# Fitting an antibody Fv to a DUF6894 family protein

An aspartate on a helix of the target, a DUF6894 family protein from an unclassified Bradyrhizobium, stood out in this site: two arginines and a backbone group of the starting antibody converged on it.

Target sequence: MPRYVFRIRQGTYSSDVHVDLADHDAAWHEGAKVCSDLIRDVVEDLKDSPEWRLEVSDEADEPLYLFRLTAETFKKE

Starting Fv: VH: EVKLVESGGGLVAPGGSLKLSCAASGFTRRGIIESWVRQTPEKRLEWVAYILAGGSIKYYPDTVKGRFTISRDNAKNTLYLQMSSLKSEDTAIYYCIRRRGAEIYWGQGTTLTVSS VL: DVLMTQTPLSLPVSLGDQASISCRSSQTLLTSYGDNLLEWYLQKPGQSPKLLIYRASIRQSGVPDRFSGSGSGTDFTLKISRVEAEDLGVYYCFQSAHQPYTFGGGTKLEIK

Backbone model:
Amino acid sequence: MPRYVFRIRQGTYSSDVHVDLADHDAAWHEGAKVCSDLIRDVVEDLKDSPEWRLEVSDEADEPLYLFRLTAETFKKE
Amino acid sequence: EVKLVESGGGLVAPGGSLKLSCAASGFTRRGIIESWVRQTPEKRLEWVAYILAGGSIKYYPDTVKGRFTISRDNAKNTLYLQMSSLKSEDTAIYYCIRRRGAEIYWGQGTTLTVSS
Amino acid sequence: DVLMTQTPLSLPVSLGDQASISCRSSQTLLTSYGDNLLEWYLQKPGQSPKLLIYRASIRQSGVPDRFSGSGSGTDFTLKISRVEAEDLGVYYCFQSAHQPYTFGGGTKLEIK
């Protein structure tokens, strides 16, 4: 099975997870599951760390997918 | 206050099976990586399983692959380790771990003894 | 697997001494983004391990400044500037740059 690297980043910290998946479509779907599972927590953190990223790369570290969640605050008052 | 509490350890004969549980309470954020780490009688620490957020991506080192299964139940906020074909080398204290970046929490451990 | 070699295995000290513990990895722990994925843990008797240092040099919240971590790539050091009784126990280095994640064999800090 091909190997993929899932790199989860927010603020100053990152985590690399290596995973064997059937193909690129499987890697996309597993990335989407990670995002879906974490989305409520990620949204709460975006006020202080305004970007969350899940980068999916193949075993040669070539990028395949980027899941990114961002929030912007427009000041009033 | 956050707390992880393992349970389910005990004495098992070689070849037996056992399921460990880790109940989480007080957390406002879920872990990105949840894991089991064991400490042998010689005090060596070994990572034996982890599960990534999303629930499908799991990892096992070769020493336990095919014998151990990590799973979690989000509704119960509980992490599991199903162990089968147990060997004397599996005798250890088993800790559960919840990690979100630099935030890392260890339970207090549950002891498995595999002995005839 | 990445081998993590700690030296010394046992480090007897007097209170107030400086202590230095070495950890060497068989593969680089430096990522393409410039982070060393190396951590130090202290396990006191009867307790689970607790994180002291992450990313080789960043102290976890609540860790006294007498603890410092340094090093990059494959060679890392934990220093304690003045050992106190609460610092006694077993220190482990840990890497999360390569699967499987692996620990060093431990260094026991104990009174002479």

That aspartate was target D37. The heavy chain covered its acidic helix and nearby hydrophobic residues, while the light chain lay along the target's strands. Numbering runs sequentially along each chain, and binder residues are labelled heavy or light. Every structure here was predicted and every binding outcome inferred from those predictions, with nothing measured.

## 1. Heavy G31A

Heavy G31, in CDR-H1, only grazed target L38. With alanine there, predicted binding was essentially unchanged. The added methyl also just brushed L38, so it probably buried little. The starting design remained the current lead.

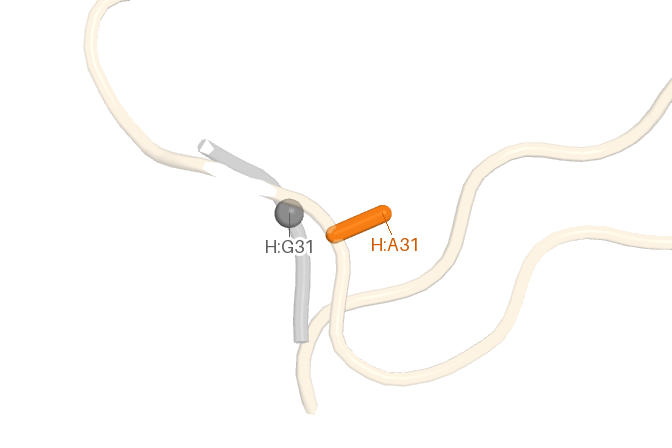
Heavy G31A, with no target residue near enough to draw; close-ups show old side chains in gray, new ones in orange and target residues in blue. The close-ups each come from a single predicted structure, whose polar contacts are dashed; only those that persist from model to model count as bonds in the text.

## 2. Heavy G101F

Heavy G101, in CDR-H3, made only glancing contact with target Y13. Phenylalanine improved predicted binding, and this mutant became the current lead. The ring settled against target I8, R9, Q10, Y13 and S14, and heavy A102 also reached Y13. It likely filled space that glycine had left empty.

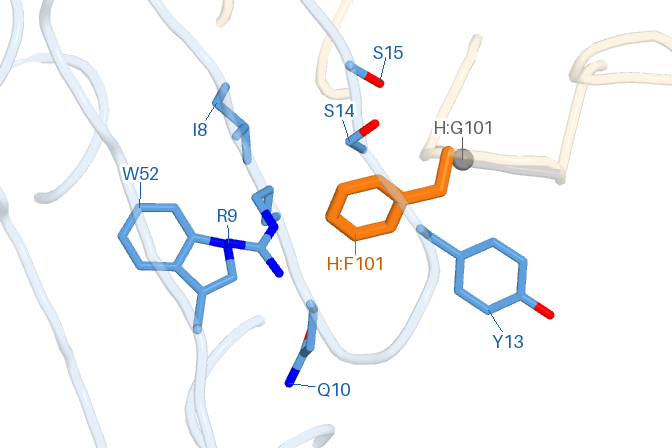
Heavy G101F with target I8, R9, Q10, Y13, S14, S15 and W52.

## 3. Heavy A53V, light R55D

Heavy A53 rested on target L38, and light R55 hydrogen-bonded to the target T12 backbone. Predicted binding was reduced, so the lead stayed. Valine still met L38, but the short aspartate hardly reached T12, and heavy R30 traded its salt bridge to target D37 for one to D41. Crowding at the helix or the lost T12 bond could have been responsible.

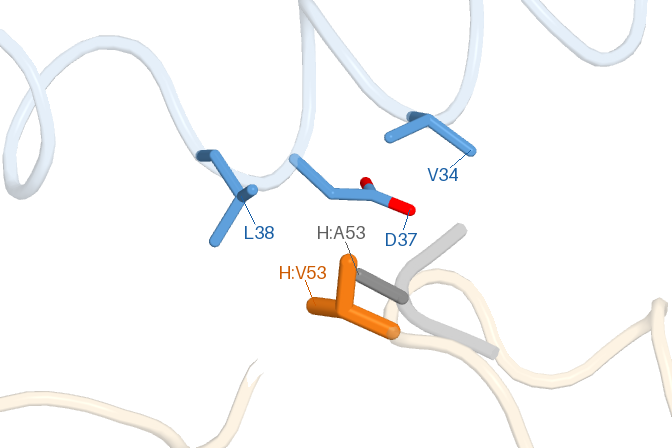
Heavy A53V beside target V34, D37 and L38.

## 4. Heavy R30K, light A97L

Heavy R30 formed a salt bridge with target D37 and a backbone hydrogen bond to D41, while light A97 skimmed target H18. Together the substitutions improved predicted binding and were carried forward. Lysine kept the arginine's interactions and added a hydrogen bond to the D37 backbone, whereas leucine remained marginal at H18. A better-fitting cation was a plausible explanation, though neither change was tested alone.

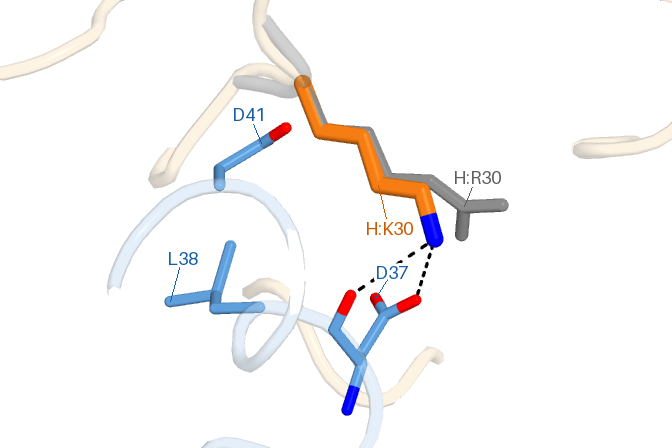
Heavy R30K with target D37, L38 and D41.

## 5. Heavy Y50D, heavy G54S, light Y54F

Heavy Y50 lay against target V17, the heavy G54 backbone hydrogen-bonded to target D37, and light Y54 touched target Y13. This mutant showed greatly reduced predicted binding and was dropped. Heavy D50 and light F54 made no lasting contact, and the serine engaged target E30 and K33 instead of D37. Heavy K30 and R72 both lost their D37 salt bridges. Disruption there and lost cover over V17 probably both mattered.

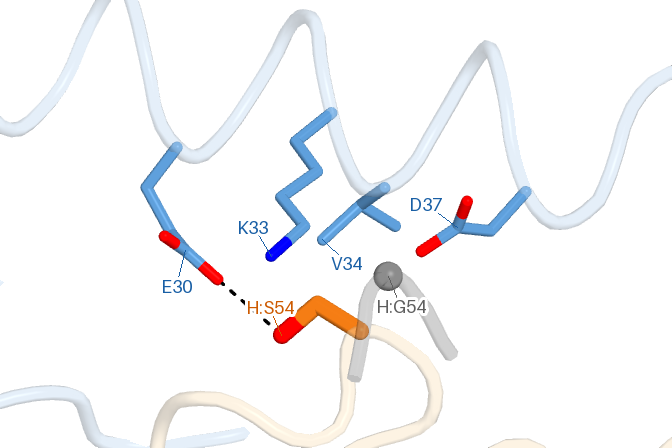
Heavy G54S among target E30, K33, V34 and D37.

## 6. Heavy R29K, heavy I32L

Heavy R29 leaned on target D41 and paired with E44 and D45, while heavy I32 touched target I8 and L38. The pair reduced predicted binding, leaving the lead in place. Lysine held D45 but lost E44, and leucine kept I8 but lost L38. Arginine's broad head may have been better at spanning neighbouring carboxylates, but the two effects could not be separated.

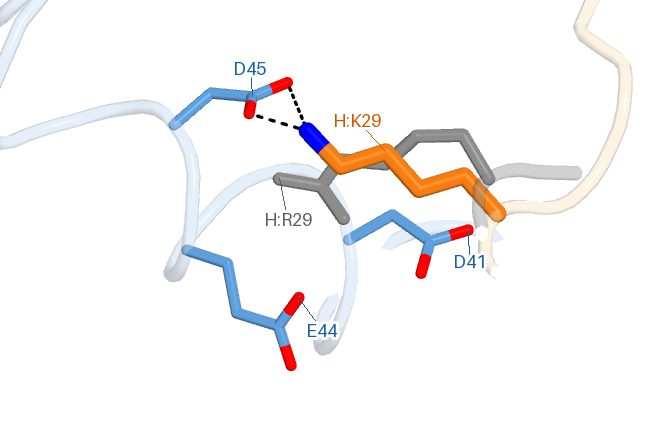
Heavy R29K facing target D41, E44 and D45.

## 7. Heavy I33N, heavy G54R

Heavy I33 contacted target V17, and heavy G54 supplied the backbone bond to target D37. Predicted binding was sharply reduced, and neither substitution was kept. The pose shifted, with asparagine hydrogen-bonding to target Y13 and the new arginine lying near target R40. Heavy K30 lost its hold on D37. Bulk and like-charge repulsion may have displaced CDR-H2, with the loss of a hydrophobic contact adding to the cost.

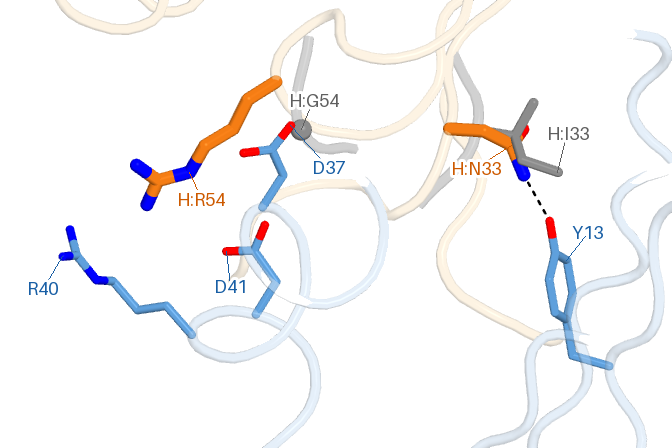
Heavy G54R and I33N with target Y13, D37, R40 and D41, the old binder overlaid on the new pose.

## 8. Heavy K30L, light D35N, light Y54F

Heavy K30 paired with target D37, light D35 grazed target T12, and light Y54 lay against target Y13. The result was reduced predicted binding, and the lead stood. Leucine retained only the backbone bond to target D41, asparagine just brushed target S14, and phenylalanine again lost steady contact. Removing a positive charge from an acidic helix was a likely cost, although light Y54F was also suspect.

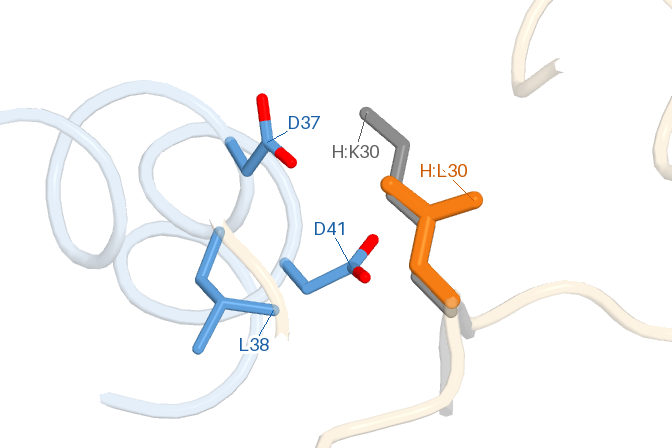
Heavy K30L near target D37, L38 and D41.

## 9. Heavy A53T, heavy G54N, light R55M

Heavy A53 and G54 sat against target L38 and D37, and light R55 bonded to the target T12 backbone. A large reduction in predicted binding ruled this mutant out. Threonine kept L38, asparagine hydrogen-bonded to D37, and methionine moved onto target Y13. However, the heavy K30 salt bridge and the heavy I32 contact with target I8 disappeared. Enlarging this CDR-H2 turn may have unseated its neighbours.

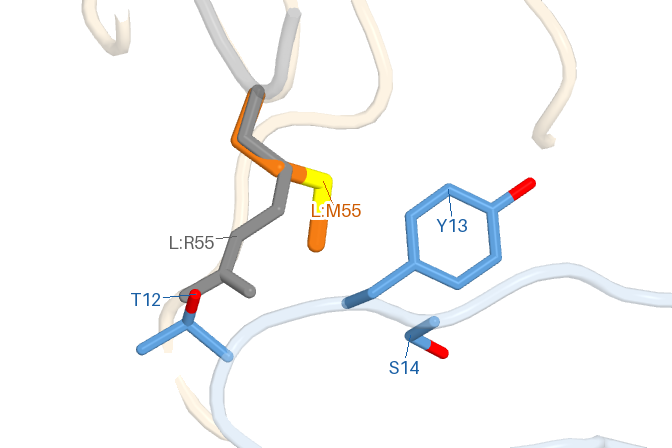
Light R55M with target T12, Y13 and S14, the old binder overlaid on the new pose.

## 10. Heavy A53S, heavy S56L

Heavy A53 touched target L38, and heavy S56 hydrogen-bonded to target E30. Here predicted binding was heavily reduced, so the lead was retained. The new serine bonded to target D37 while heavy R72 lost its salt bridge there, and leucine merely rested against E30. The hydroxyl may have competed with R72, and a hydrocarbon was probably a poor partner for glutamate.

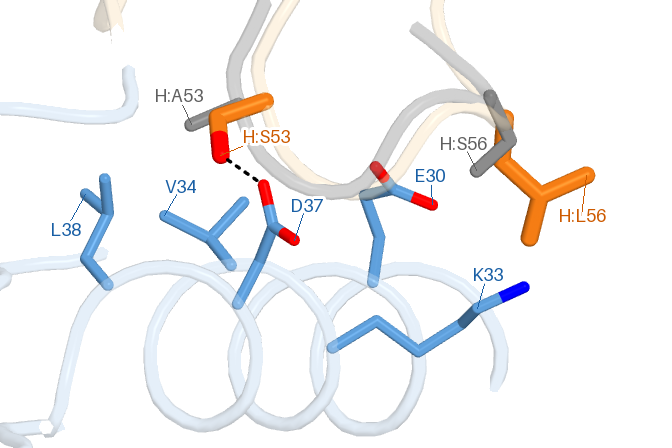
Heavy A53S and S56L along target E30, K33, V34, D37 and L38.

## 11. Heavy R29K, heavy I57N

Heavy R29 bridged target E44 and D45, and heavy I57 nestled against target F6, V19 and E30. These substitutions reduced predicted binding and were discarded. Lysine again gave up E44, and asparagine kept only V19. A polar amide likely suited this largely hydrophobic patch less well than isoleucine.

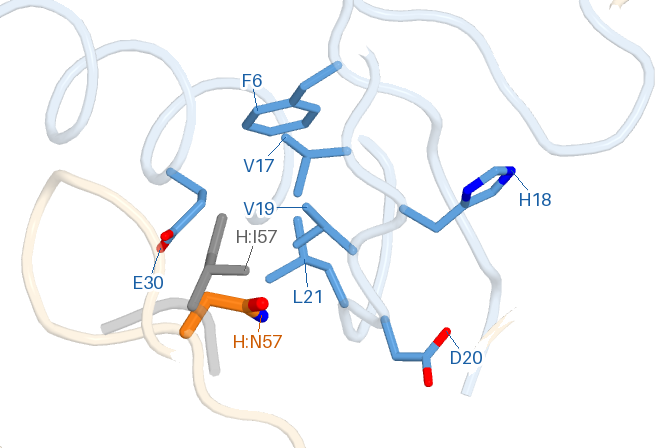
Heavy I57N with target F6, V17, H18, V19, D20, L21 and E30.

## 12. Heavy R100Y, light T31N, light I58Y

Heavy R100 formed salt bridges with target D41 and D45, light T31 grazed target D16, and light I58 had no stable partner. Predicted binding improved, giving a new current lead. Heavy Y100 lay across D41 and D45, hydrogen-bonding to D45 and the D41 backbone. Light N31 bonded to target S14 and D16, and light Y58 covered target T12. The broader contact apparently outweighed the lost salt bridges, but no single substitution could take the credit.

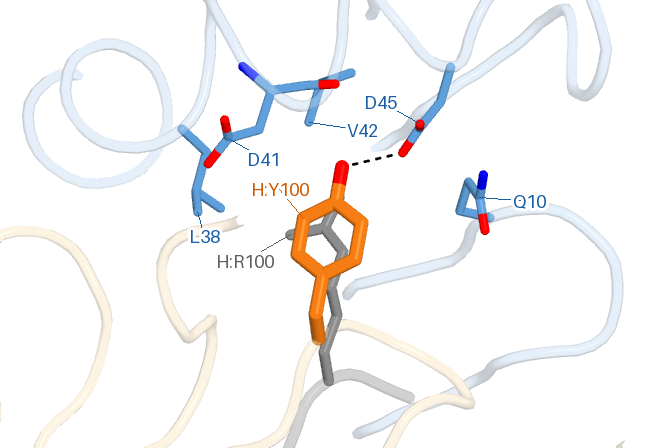
Heavy R100Y with target Q10, L38, D41, V42 and D45.

## 13. Light Q99H

Light Q99, in CDR-L3, rested against target H18 and hydrogen-bonded to its backbone. Histidine reduced predicted binding and was not kept. It still touched H18 but lost the bond, perhaps because a rigid ring could not reach the strand as the flexible amide had.

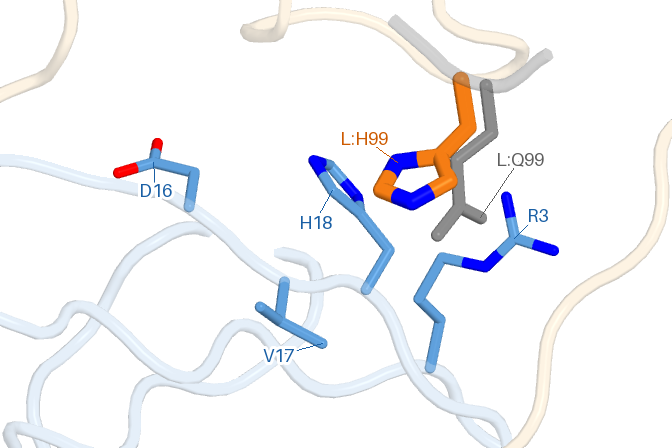
Light Q99H beside target R3, D16, V17 and H18.

## 14. Light L37Y, light Y54N

Light L37 lay along target S14, S15 and D16, while light Y54 now touched and hydrogen-bonded to target T12. With both replaced, predicted binding was reduced and the lead held. The new tyrosine bonded to S14 but gave up leucine's wider contact, and asparagine lost steady contact with the target. The added polar bonds apparently did not repay the lost packing.

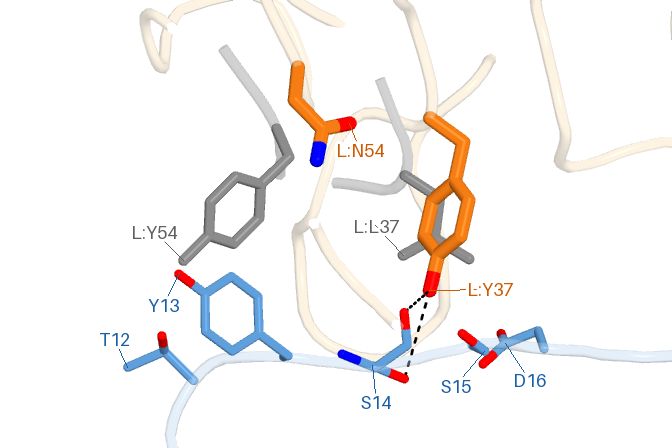
Light L37Y and Y54N with target T12, Y13, S14, S15 and D16.

## 15. Heavy I32L, light Y101R

Heavy I32 by now touched only target L38, and light Y101 hydrogen-bonded to the target D16 backbone. The combination improved predicted binding and became the current lead. Leucine reached target I8, Y13 and L38, while arginine only skimmed D16 and V17. Light Q99 lost its backbone bond to target H18, so that bond was evidently dispensable here. Heavy I32L had accompanied a reduction in mutant 6, so any benefit may have depended on its surroundings, or the earlier loss may have come from heavy R29K.

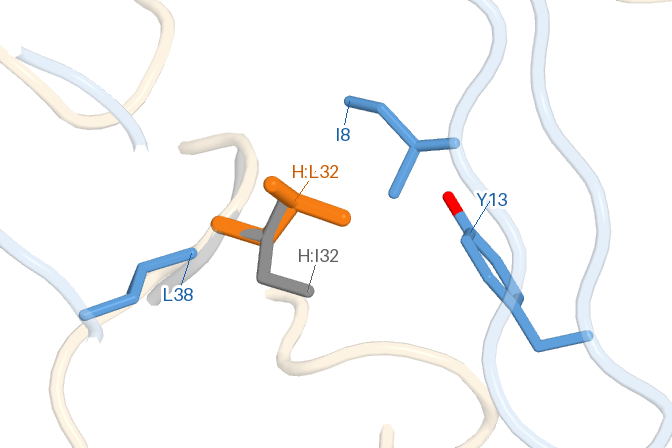
Heavy I32L against target I8, Y13 and L38.

## What the predictions favored

Mutant 15 was the best design overall, with greatly improved predicted binding over the start and a confidently modelled interface. It carried heavy R30K, I32L, R100Y and G101F, plus light T31N, I58Y, A97L and Y101R.

Final Fv: VH: EVKLVESGGGLVAPGGSLKLSCAASGFTRKGLIESWVRQTPEKRLEWVAYILAGGSIKYYPDTVKGRFTISRDNAKNTLYLQMSSLKSEDTAIYYCIRRYFAEIYWGQGTTLTVSS VL: DVLMTQTPLSLPVSLGDQASISCRSSQTLLNSYGDNLLEWYLQKPGQSPKLLIYRASYRQSGVPDRFSGSGSGTDFTLKISRVEAEDLGVYYCFQSLHQPRTFGGGTKLEIK

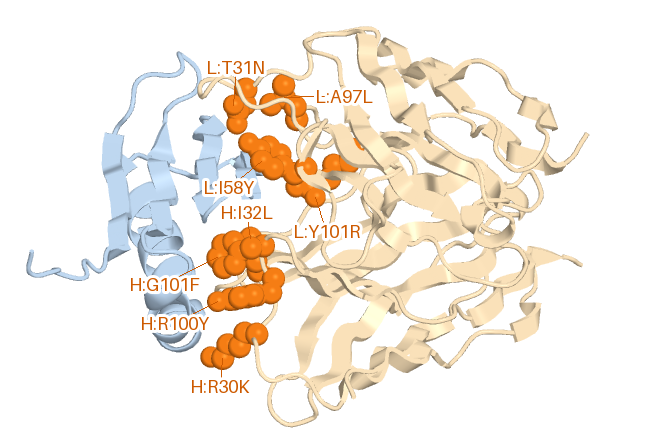
The final complex, with the target in pale blue, the binder in pale orange and side chains that differ from the start as orange spheres.

On the target's acidic helix, the predictions favored positive charge: heavy K30 and R72 at D37, and heavy R29 across E44 and D45, with a tyrosine at heavy 100 against D41 and D45. The surface around target I8, Y13 and L38 suited an aromatic ring at heavy 101, the clearest individual gain, and an aliphatic residue at heavy 32. Target F6, V17 and V19 suited hydrophobic cover from heavy Y50, L52 and I57.

Along target T12 to H18, the favored light chain combined polar side chains at N31, R55 and Q99 with packing from L37, Y54 and Y58.

The predictions argued against enlarging heavy A53, G54 or S56, putting lysine at heavy 29, or replacing light Y54, although these changes were only tried in combinations. Above all, they disfavored changes that cost the salt bridges to target D37, even when a new hydrogen bond appeared in exchange.